# Substitutions in a minibinder against a single-stranded DNA-binding protein

The surface this binder covers is made mostly of β-strands, with threonines and aromatic side chains exposed among charged residues and neighbouring loops. It belongs to a single-stranded DNA-binding protein from Neisseriaceae.

Target sequence: MIDGVLSGKLLLPPKTMYTVRGTEYVIAKMTVYGYANSNLQVENLDGDIIAFDRAVCAELKNKKQGDVFSILGTITPILKKKPSTGQELPLTLYITARKLYDGYVTDQARGKGKIFQVLGC

Starting binder, 88 residues: GREEKIEELAELAEDFAENYKSEEEAKREINELEKKFLKVAKSEEAREKIIEMFDIVRDVLRIYDREDFKGIFKSLMAELLDALAEEQ

Modelled complex:
């Protein structure tokens, strides 16, 4: 289990969902910022976010496409494979959001750089 | 002990996510997993969280393809297992 903080940019407006029983949850797609230094380069990754906590859902629903923010939550990396070839694709991160934070990145990072915090297990 | 039961839940959830063969089988396995999680929960708050999360799992099973369901499900279960491990 990975528990950590990620920063990224919202790709599409968040989508509010309701189960047949009326339970609300919110889903979103995010470009999760990578990280690079002299010894390590981590590319941006696709992030699929789900939230079900009432306060988190309310906060996530108010985000707009292009907003940059950070998420504390549980993170599950999956190596998907192309069905046709079996080729491994870049990691997709599945995130259950526990808490959101406004603006993690500097103005420089929003438009140019890659910022990615990875907490190991 | 309780830690062993939580590890068993984690293993069962992982095995299910990797191995179910049909949506109908998945629905049955999800019902059984929920029952097992509820047996481990100590508080009403944990039970409510389990019920809500499995309600969402059933919706996600219907909506997402297999690989997306696997990722979302594992992430939801990790959150739930963490909550059970921290339960007083």
């Amino acid at each position: 289990m990975i528990d950590g903080v990620l920063s990224g940019k919202l790709l599409l407006p968040p989508k509010t969902m309701y189960t047949v029983r009326g339970t609300e949850y919110v889903i979103a797609k995010m470009t999760v910022y990578g990280y690079a230094n002299s010894n390590l380069q981590v590319e941006n990754l696709d992030g699929d976010i789900i939230a079900f906590d009432r306060a988190v859902c309310a906060e996530l629903k108010n985000k707009k496409q292009g907003d940059v923010f950070s998420i504390l939550g549980t993170i599950t990396p999956i190596l998907k494979k192309k069905p046709s070839t079996g080729q491994e694709l870049p990691l997709t991160l599945y995130i259950t959001a526990r808490k959101l934070y406004d603006g993690y990145v500097t103005d420089q990072a929003r438009g140019k750089g890659k910022i990615f915090q990875v907490l190991g297990c | 002990g309780r830690e062993e039961k939580i590890e068993e839940l984690a293993e069962l959830a992982e095995d299910f996510a990797e191995n179910y063969k049909s949506e109908e089988e998945a629905k049955r396995e999800i019902n059984e997993l929920e029952k097992k999680f509820l047996k481990v929960a100590k508080s009403e708050e944990a039970r409510e969280k389990i019920i809500e999360m499995f309600d969402i799992v059933r919706d996600v099973l219907r909506i997402y393809d297999r690989e997306d369901f696997k990722g979302i499900f594992k992430s939801l279960m990790a959150e739930l297992l963490d909550a059970l491990a921290e339960e007083q």

All structures and effects on binding here are a model's predictions, presumably reasonable but never measured.

The binder's helix 3 lies against target Thr19, Thr23, Tyr25 and Phe52. Helix 4 covers target Ile50, Thr74, Thr76, Tyr94 and Thr96, with binder Ser75 supplying a network of hydrogen bonds. Substitutions are always in the binder, and each variant is built on, and compared with, the best design so far.

## Asp59→Tyr + Asp82→Leu

Asp59, on helix 3, rests against target Thr19 and hydrogen-bonds to target Tyr25. Asp82, on helix 4, touches target Met1 near the like-charged target Asp3. For this variant, predicted binding strength shrinks sharply.

Tyr59 keeps the packing but loses the hydrogen bond, and Leu82 still meets Met1. Binder Ile72 and Leu76 both leave target Ile50. The bulky ring may unseat the helices, though either substitution could be responsible.

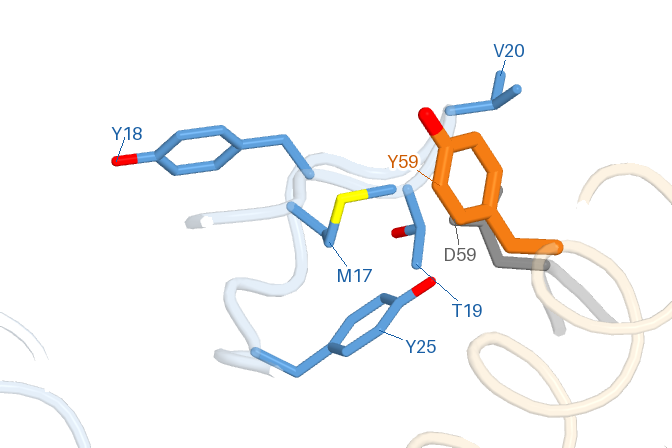
Asp59→Tyr, with the old side chain in gray, the new one in orange, and target residues including Thr19 and Tyr25 in blue. These views use one predicted model apiece and draw its polar contacts as dashes; the discussion ignores those that don't recur across predictions.

## Asp68→Lys + Ala78→Gly

On helix 4, Asp68 forms a salt bridge with target Lys80 and a hydrogen bond with target Tyr94, close to target Asp48. Ala78 touches target Met1 and Thr74. The pair is expected to leave binding about as is, and is not kept.

Lys68 pairs with Asp48 but approaches target Lys29, plausibly exchanging one mix of attraction and repulsion for another. Gly78 only grazes the target.

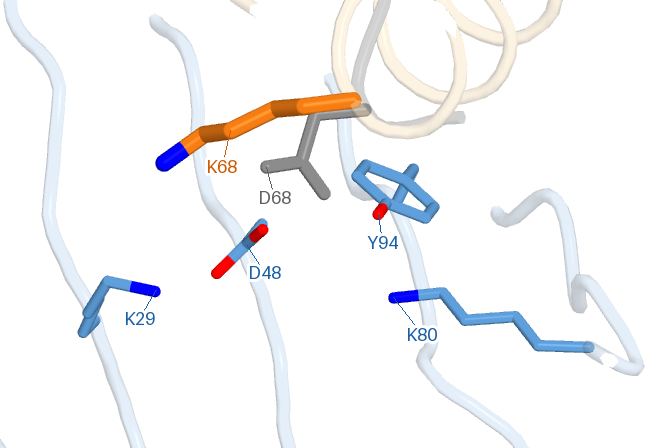
Asp68→Lys among target Lys29, Asp48, Lys80 and Tyr94.

## Glu67→Ile + Asp68→Met

Glu67, on helix 4, leans on target Lys80, the salt-bridge partner of Asp68. The modelled interaction loses much of its strength against the best design so far.

Ile67 meets target Ile78 and Lys80, while Met68 touches target Tyr94 without the former polar bonds. Contacts with target Phe52, Thr74 and Thr76 also thin out. Removing both acids probably leaves Lys80 without a countercharge, and no new salt bridge compensates.

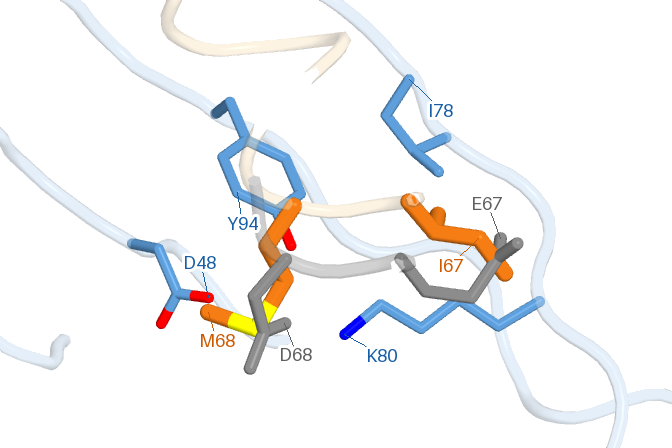
Glu67→Ile + Asp68→Met beside target Asp48, Ile78, Lys80 and Tyr94.

## Ile56→Leu + Glu79→Lys

Ile56, on helix 3, nestles among target Thr23, Tyr25 and Phe52. Glu79, on helix 4, touches target Thr74 and Thr96 and pairs with target Arg98. Computed binding strength falls steeply.

The binder can no longer be placed reliably. Putting a positive charge opposite Arg98 is a likely cause, although leucine's different branching may contribute.

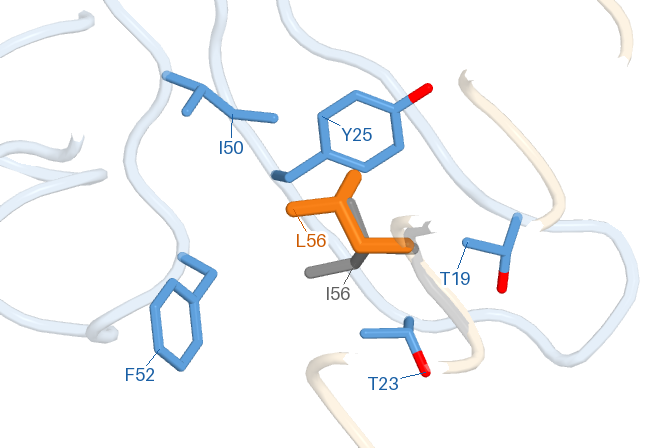
Ile56→Leu, laid onto the earlier pose, near target Thr23, Tyr25 and Phe52.

## Lys74→Arg

Lys74, on helix 4, lies against target Thr76. Arginine here is expected to weaken binding greatly.

Arg74 additionally reaches target Ile78, and binder Glu79 gains packing against target Arg98, but binder Ser75 loses its backbone hydrogen bond to Thr76. Accommodating the broad guanidinium group may disturb a bond worth more than the added contacts.

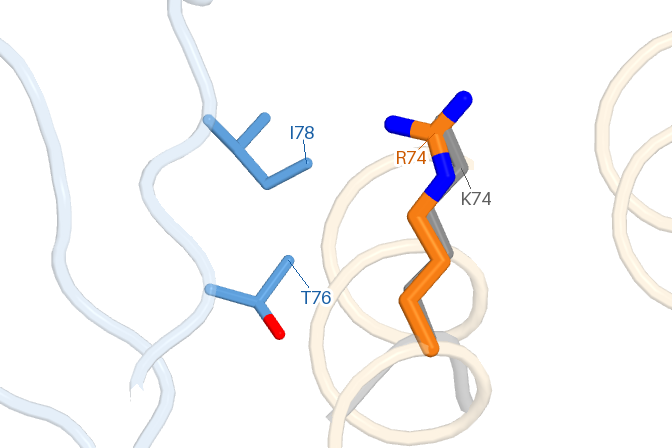
Lys74→Arg beside target Thr76 and Ile78.

## Val60→Met

Val60, on helix 3, touches the ring of target Tyr25. This variant's predicted interaction loses strength against the best design so far.

Met60 keeps that contact and extends to target Ile50, while binder Ala78 parts from target Thr74. The longer side chain perhaps nudges helix 4 aside.

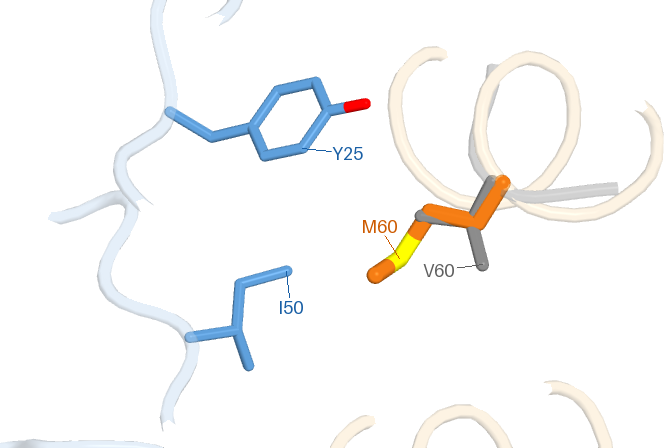
Val60→Met beside target Tyr25 and Ile50.

## Asp55→Asn + Asp82→Glu

Asp55, on helix 3, hydrogen-bonds to target Thr19 and Thr23 and touches target Arg21; Asp82 sits by target Met1 and Asp3. Modelled binding strength shrinks drastically.

No dependable arrangement of the complex emerges. Asparagine is similar in size to aspartate but uncharged and a weaker hydrogen-bond acceptor, which may matter here. Its effect cannot be separated from that of Glu82.

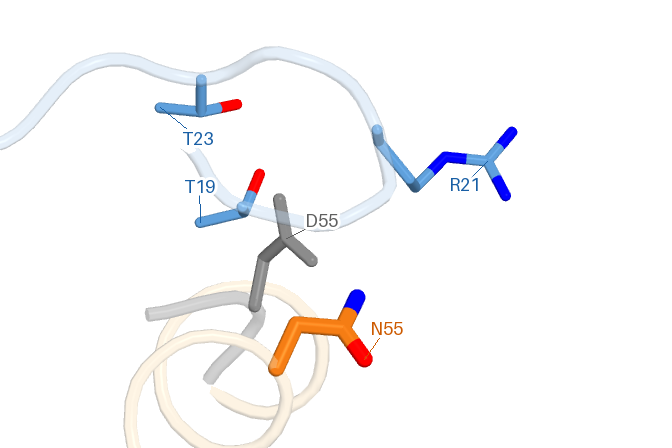
Asp55→Asn with target Thr19, Arg21 and Thr23.

## Glu67→Gly

Glu67 rests on target Lys80. Removing its side chain is expected to leave binding essentially unchanged, and the starting design stays.

Gly67 only brushes target Lys80 and Tyr94. This acid therefore seems dispensable, at least while binder Asp68 remains.

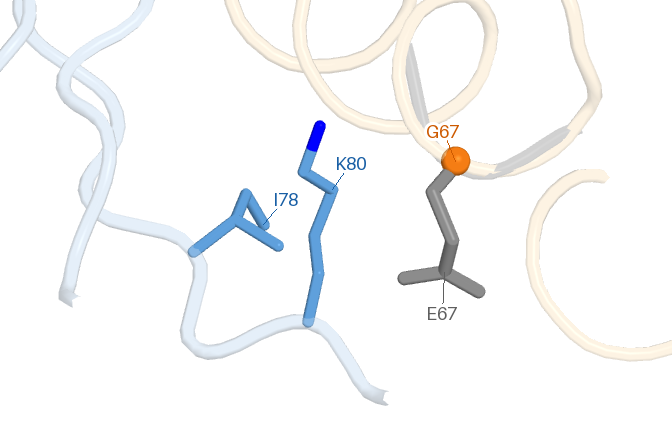
Glu67→Gly near target Ile78 and Lys80.

## Lys74→Leu

Lys74, the neighbour of target Thr76, now becomes leucine. The predicted interaction gains strength, and this variant becomes the best design so far.

Leu74 still lies against Thr76, and binder Glu79 picks up a contact with target Phe52. A compact, uncharged side chain may suit threonine's methyl group better than lysine or arginine does, without the cost of drawing a charge partly out of water.

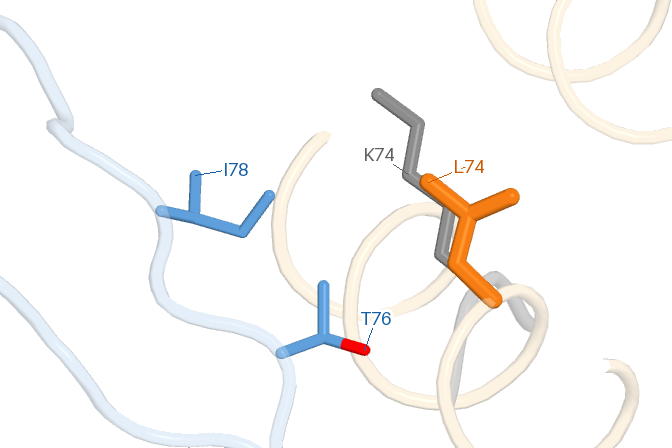
Lys74→Leu beside target Thr76 and Ile78.

## Glu52→Met + Asp55→His

In the Leu74 design, Glu52 of helix 3 touches target Thr23, while Asp55 bonds to target Thr19 and Thr23. For this variant, computed binding strength drops sharply.

The binder's position becomes uncertain. Histidine probably cannot reproduce the small carboxylate's hydrogen bonds, though Met52 may share the blame.

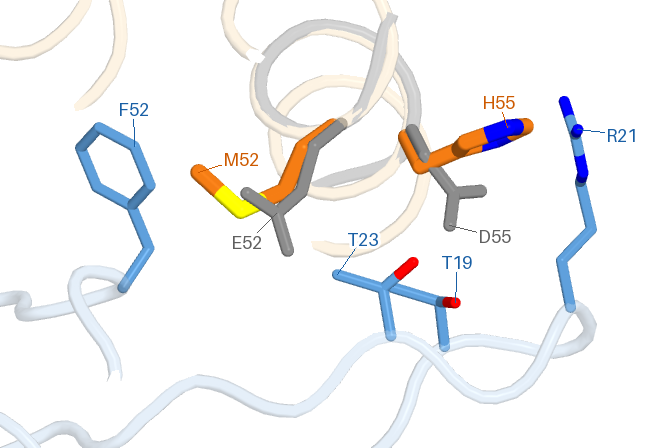
Glu52→Met + Asp55→His, laid onto the earlier pose, with target Thr19, Arg21, Thr23 and Phe52.

## Asp59→Tyr + Asp68→Tyr

Asp59 hydrogen-bonds to target Tyr25, and Asp68 to target Tyr94 alongside its salt bridge with target Lys80. These substitutions are expected to weaken binding severely.

The predicted complex is too uncertain to read contacts from. Large rings replace short acids on both helices, plausibly combining crowding with the loss of polar bonds.

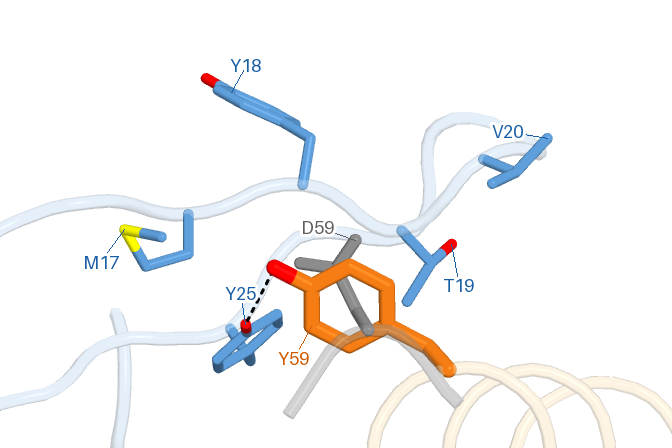
Asp59→Tyr beside target Met17, Tyr18, Thr19, Val20 and Tyr25.

## Ile51→Leu + Glu52→Lys

Ile51, on helix 3, scarcely reaches target Arg21, and Glu52 touches target Thr23. The modelled interaction roughly keeps the strength of the best design so far, and the pair is not carried forward.

Leu51 has no lasting target contact. Binder Lys52 adds packing against target Phe52 and a hydrogen bond to its backbone, while binder Val60 leaves target Tyr25. Gains and losses may cancel.

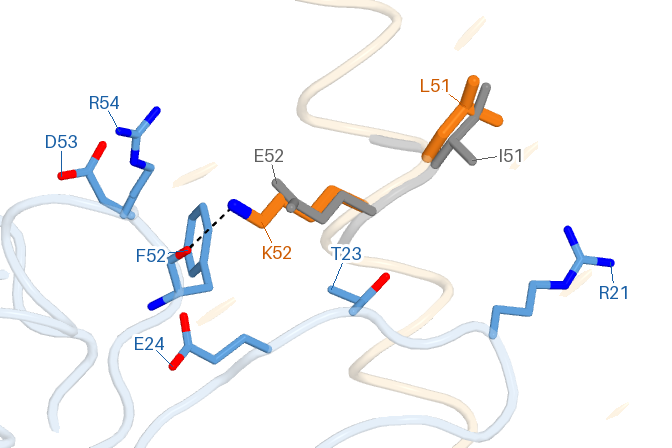
Ile51→Leu + Glu52→Lys near target Arg21, Thr23 and Phe52.

## Tyr64→Phe + Leu76→His

Tyr64, in a loop, grazes target Ile27. Leu76, on helix 4, sits against target Ile50 and Phe52, with a backbone hydrogen bond to target Thr96. Predicted binding strength shrinks greatly.

There is no trustworthy placement of the binder. A polar histidine on that hydrophobic patch is the likelier cause, though neither substitution is tested alone.

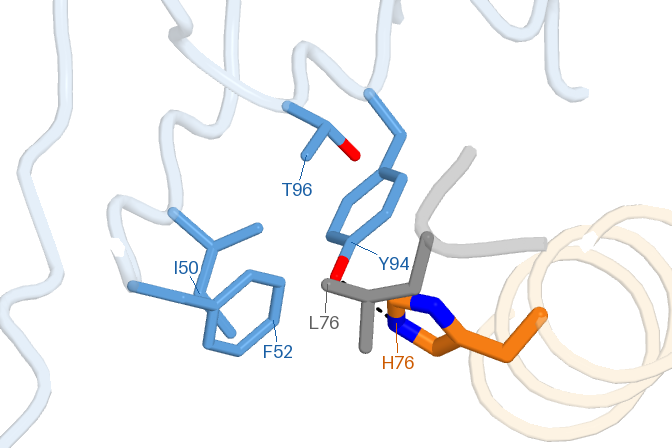
Leu76→His among target Ile50, Phe52, Tyr94 and Thr96.

## Gly1→Ser

Gly1, at the binder's amino terminus, has no stable contact with the target. Serine is expected to leave binding as is, and is not retained.

Ser1 also stays clear of the interface, which presumably explains the result.

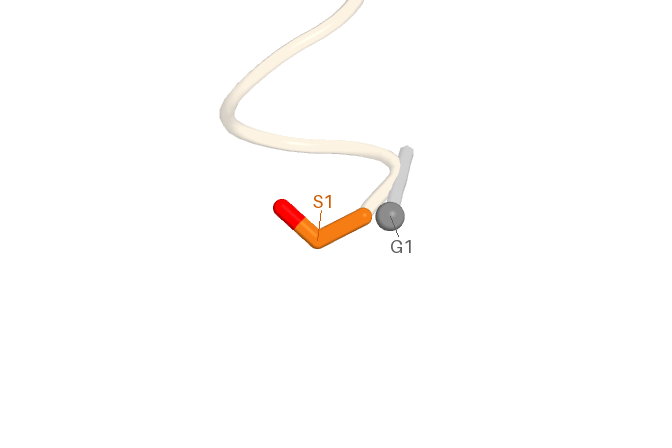
Gly1→Ser, with no target residue close enough to draw.

## Asp59→Val

Asp59 lies against target Thr19 and Tyr25, hydrogen-bonding to the latter. With valine there, the computed interaction is far weaker than in the best design so far.

The binder has no reliable bound position. This substitution isolates position 59, and since valine is small, bulk alone is an unlikely explanation. Valine and tyrosine both lack the carboxylate that Tyr25 appears to favor.

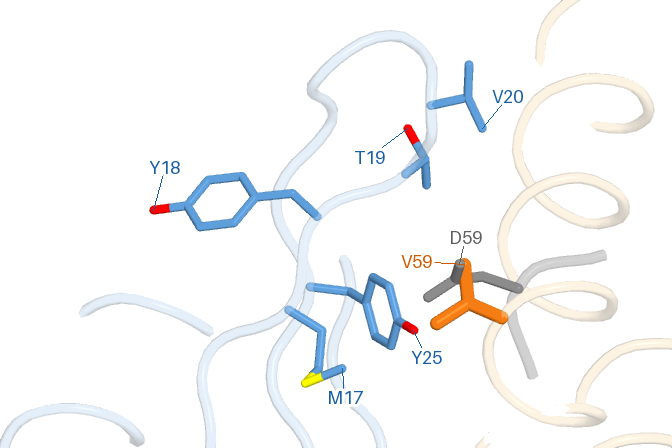
Asp59→Val near target Thr19 and Tyr25.

## Glu52→Tyr

Glu52 touches target Thr23. For the tyrosine variant, predicted binding strength shrinks.

Binder Tyr52 keeps that contact, meets target Phe52, and hydrogen-bonds to the backbone of target Glu24 and Phe52. These added contacts do not explain the decline.

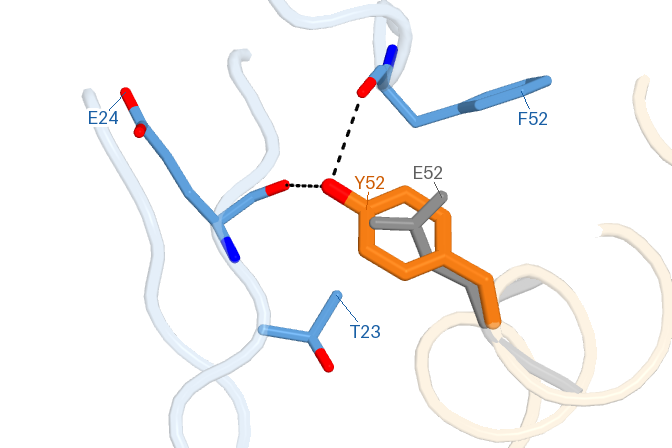
Glu52→Tyr with target Thr23, Glu24 and Phe52.

## Leu76→Met + Asp82→Arg

Leu76 covers target Ile50 and Phe52. In the current design, Asp82 forms a salt bridge with target Arg98 but remains near target Asp3. The pair is expected to improve binding, and joins Leu74 in the best design so far.

Met76 preserves leucine's contacts. Arg82 lies against target Met1 and Arg98, despite sharing the latter's charge. Binder Ser75 gains target Ile95, while binder Lys49 and Glu79 leave target Phe52 and binder Val60 leaves target Tyr25. Flexible methionine may fit the patch better, or removing an acid near Asp3 may help; neither can be credited alone.

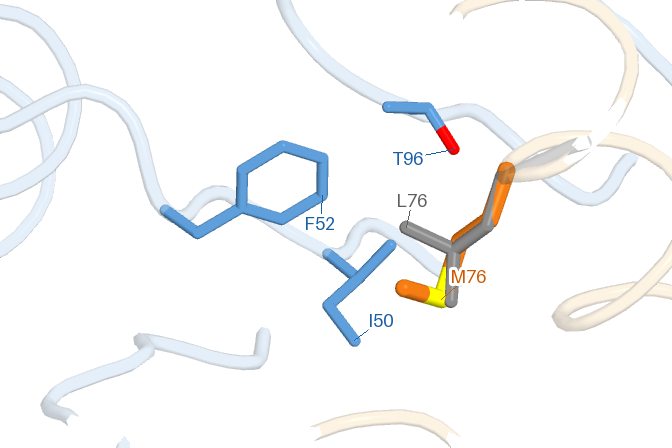
Leu76→Met beside target Ile50, Phe52 and Thr96.

## Glu52→Phe + Asp55→Tyr

Glu52 still touches target Thr23, and Asp55 still bonds to target Thr19 and Thr23. The predicted interaction loses a great deal of strength against the best design so far.

No convincing complex results. As in the other variants that replace Asp55, losing its hydrogen bonds is a plausible cause, confounded by a second substitution.

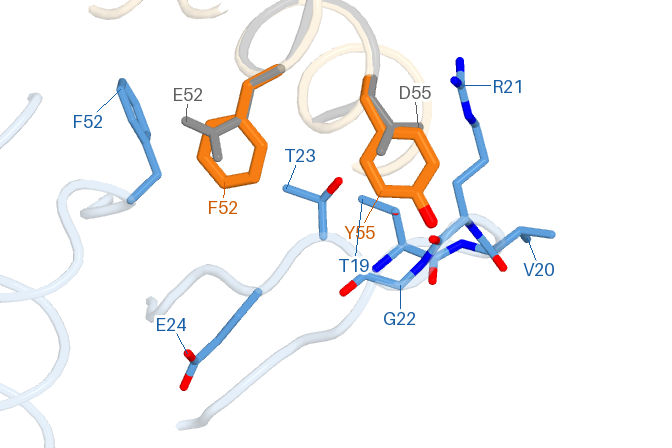
Glu52→Phe + Asp55→Tyr, laid onto the earlier pose, near target Thr19, Arg21, Thr23 and Phe52.

## Ile56→Val

Ile56 contacts target Thr23, Tyr25 and Phe52. With valine, modelled binding strength persists at about the same level, and isoleucine stays.

Val56 reaches only Tyr25, suggesting that isoleucine's extra reach contributes little.

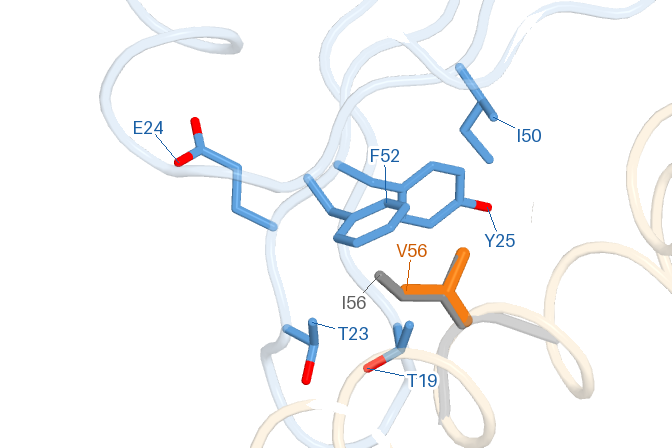
Ile56→Val near target Thr23, Tyr25 and Phe52.

## The resulting design

The best design overall carries Lys74→Leu + Leu76→Met + Asp82→Arg, all on helix 4. It is predicted to bind far better than the start, with a confidently modelled interface.

Final sequence: GREEKIEELAELAEDFAENYKSEEEAKREINELEKKFLKVAKSEEAREKIIEMFDIVRDVLRIYDREDFKGIFLSMMAELLRALAEEQ

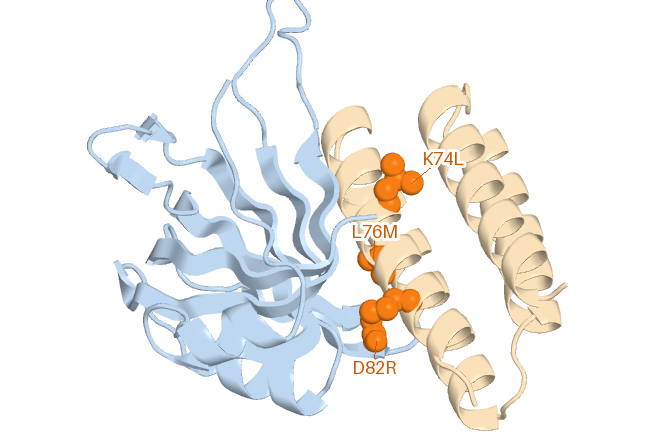
The whole final complex, with the target pale blue, the binder pale orange, and side chains that differ from the start as orange spheres.

## What this target wants from a binder

On helix 3, the predictions favor short acids: Asp55 facing target Thr19 and Thr23, and Asp59 facing target Tyr25. Every variant replacing either fares far worse, though only position 59 is tested alone. Nearby, they favor β-branched hydrophobic residues, with isoleucine or valine at 56 and valine over methionine at 60.

On helix 4, they favor leucine at 74 against target Thr76, and a hydrophobic residue at 76 over target Ile50 and Phe52, with methionine doing best when accompanied by Arg82. Binder Ser75 among the target threonines and Glu79 opposite target Arg98 look worth keeping, although Ser75 is never varied and Glu79 never alone. Position 68 seems to suit a charge that finds a partner, either target Lys80 or Asp48, while binder position 67 can do without its side chain.

The predictions disfavor arginine at 74 and tyrosine at 52 and, less certainly, histidine at 76, lysine at 79 and uncharged residues at 68. On this surface, reaching more target residues does not by itself improve predicted binding, and preserving the hydrogen bonds of binder Asp55, Asp59 and the Ser75 backbone appears to matter more.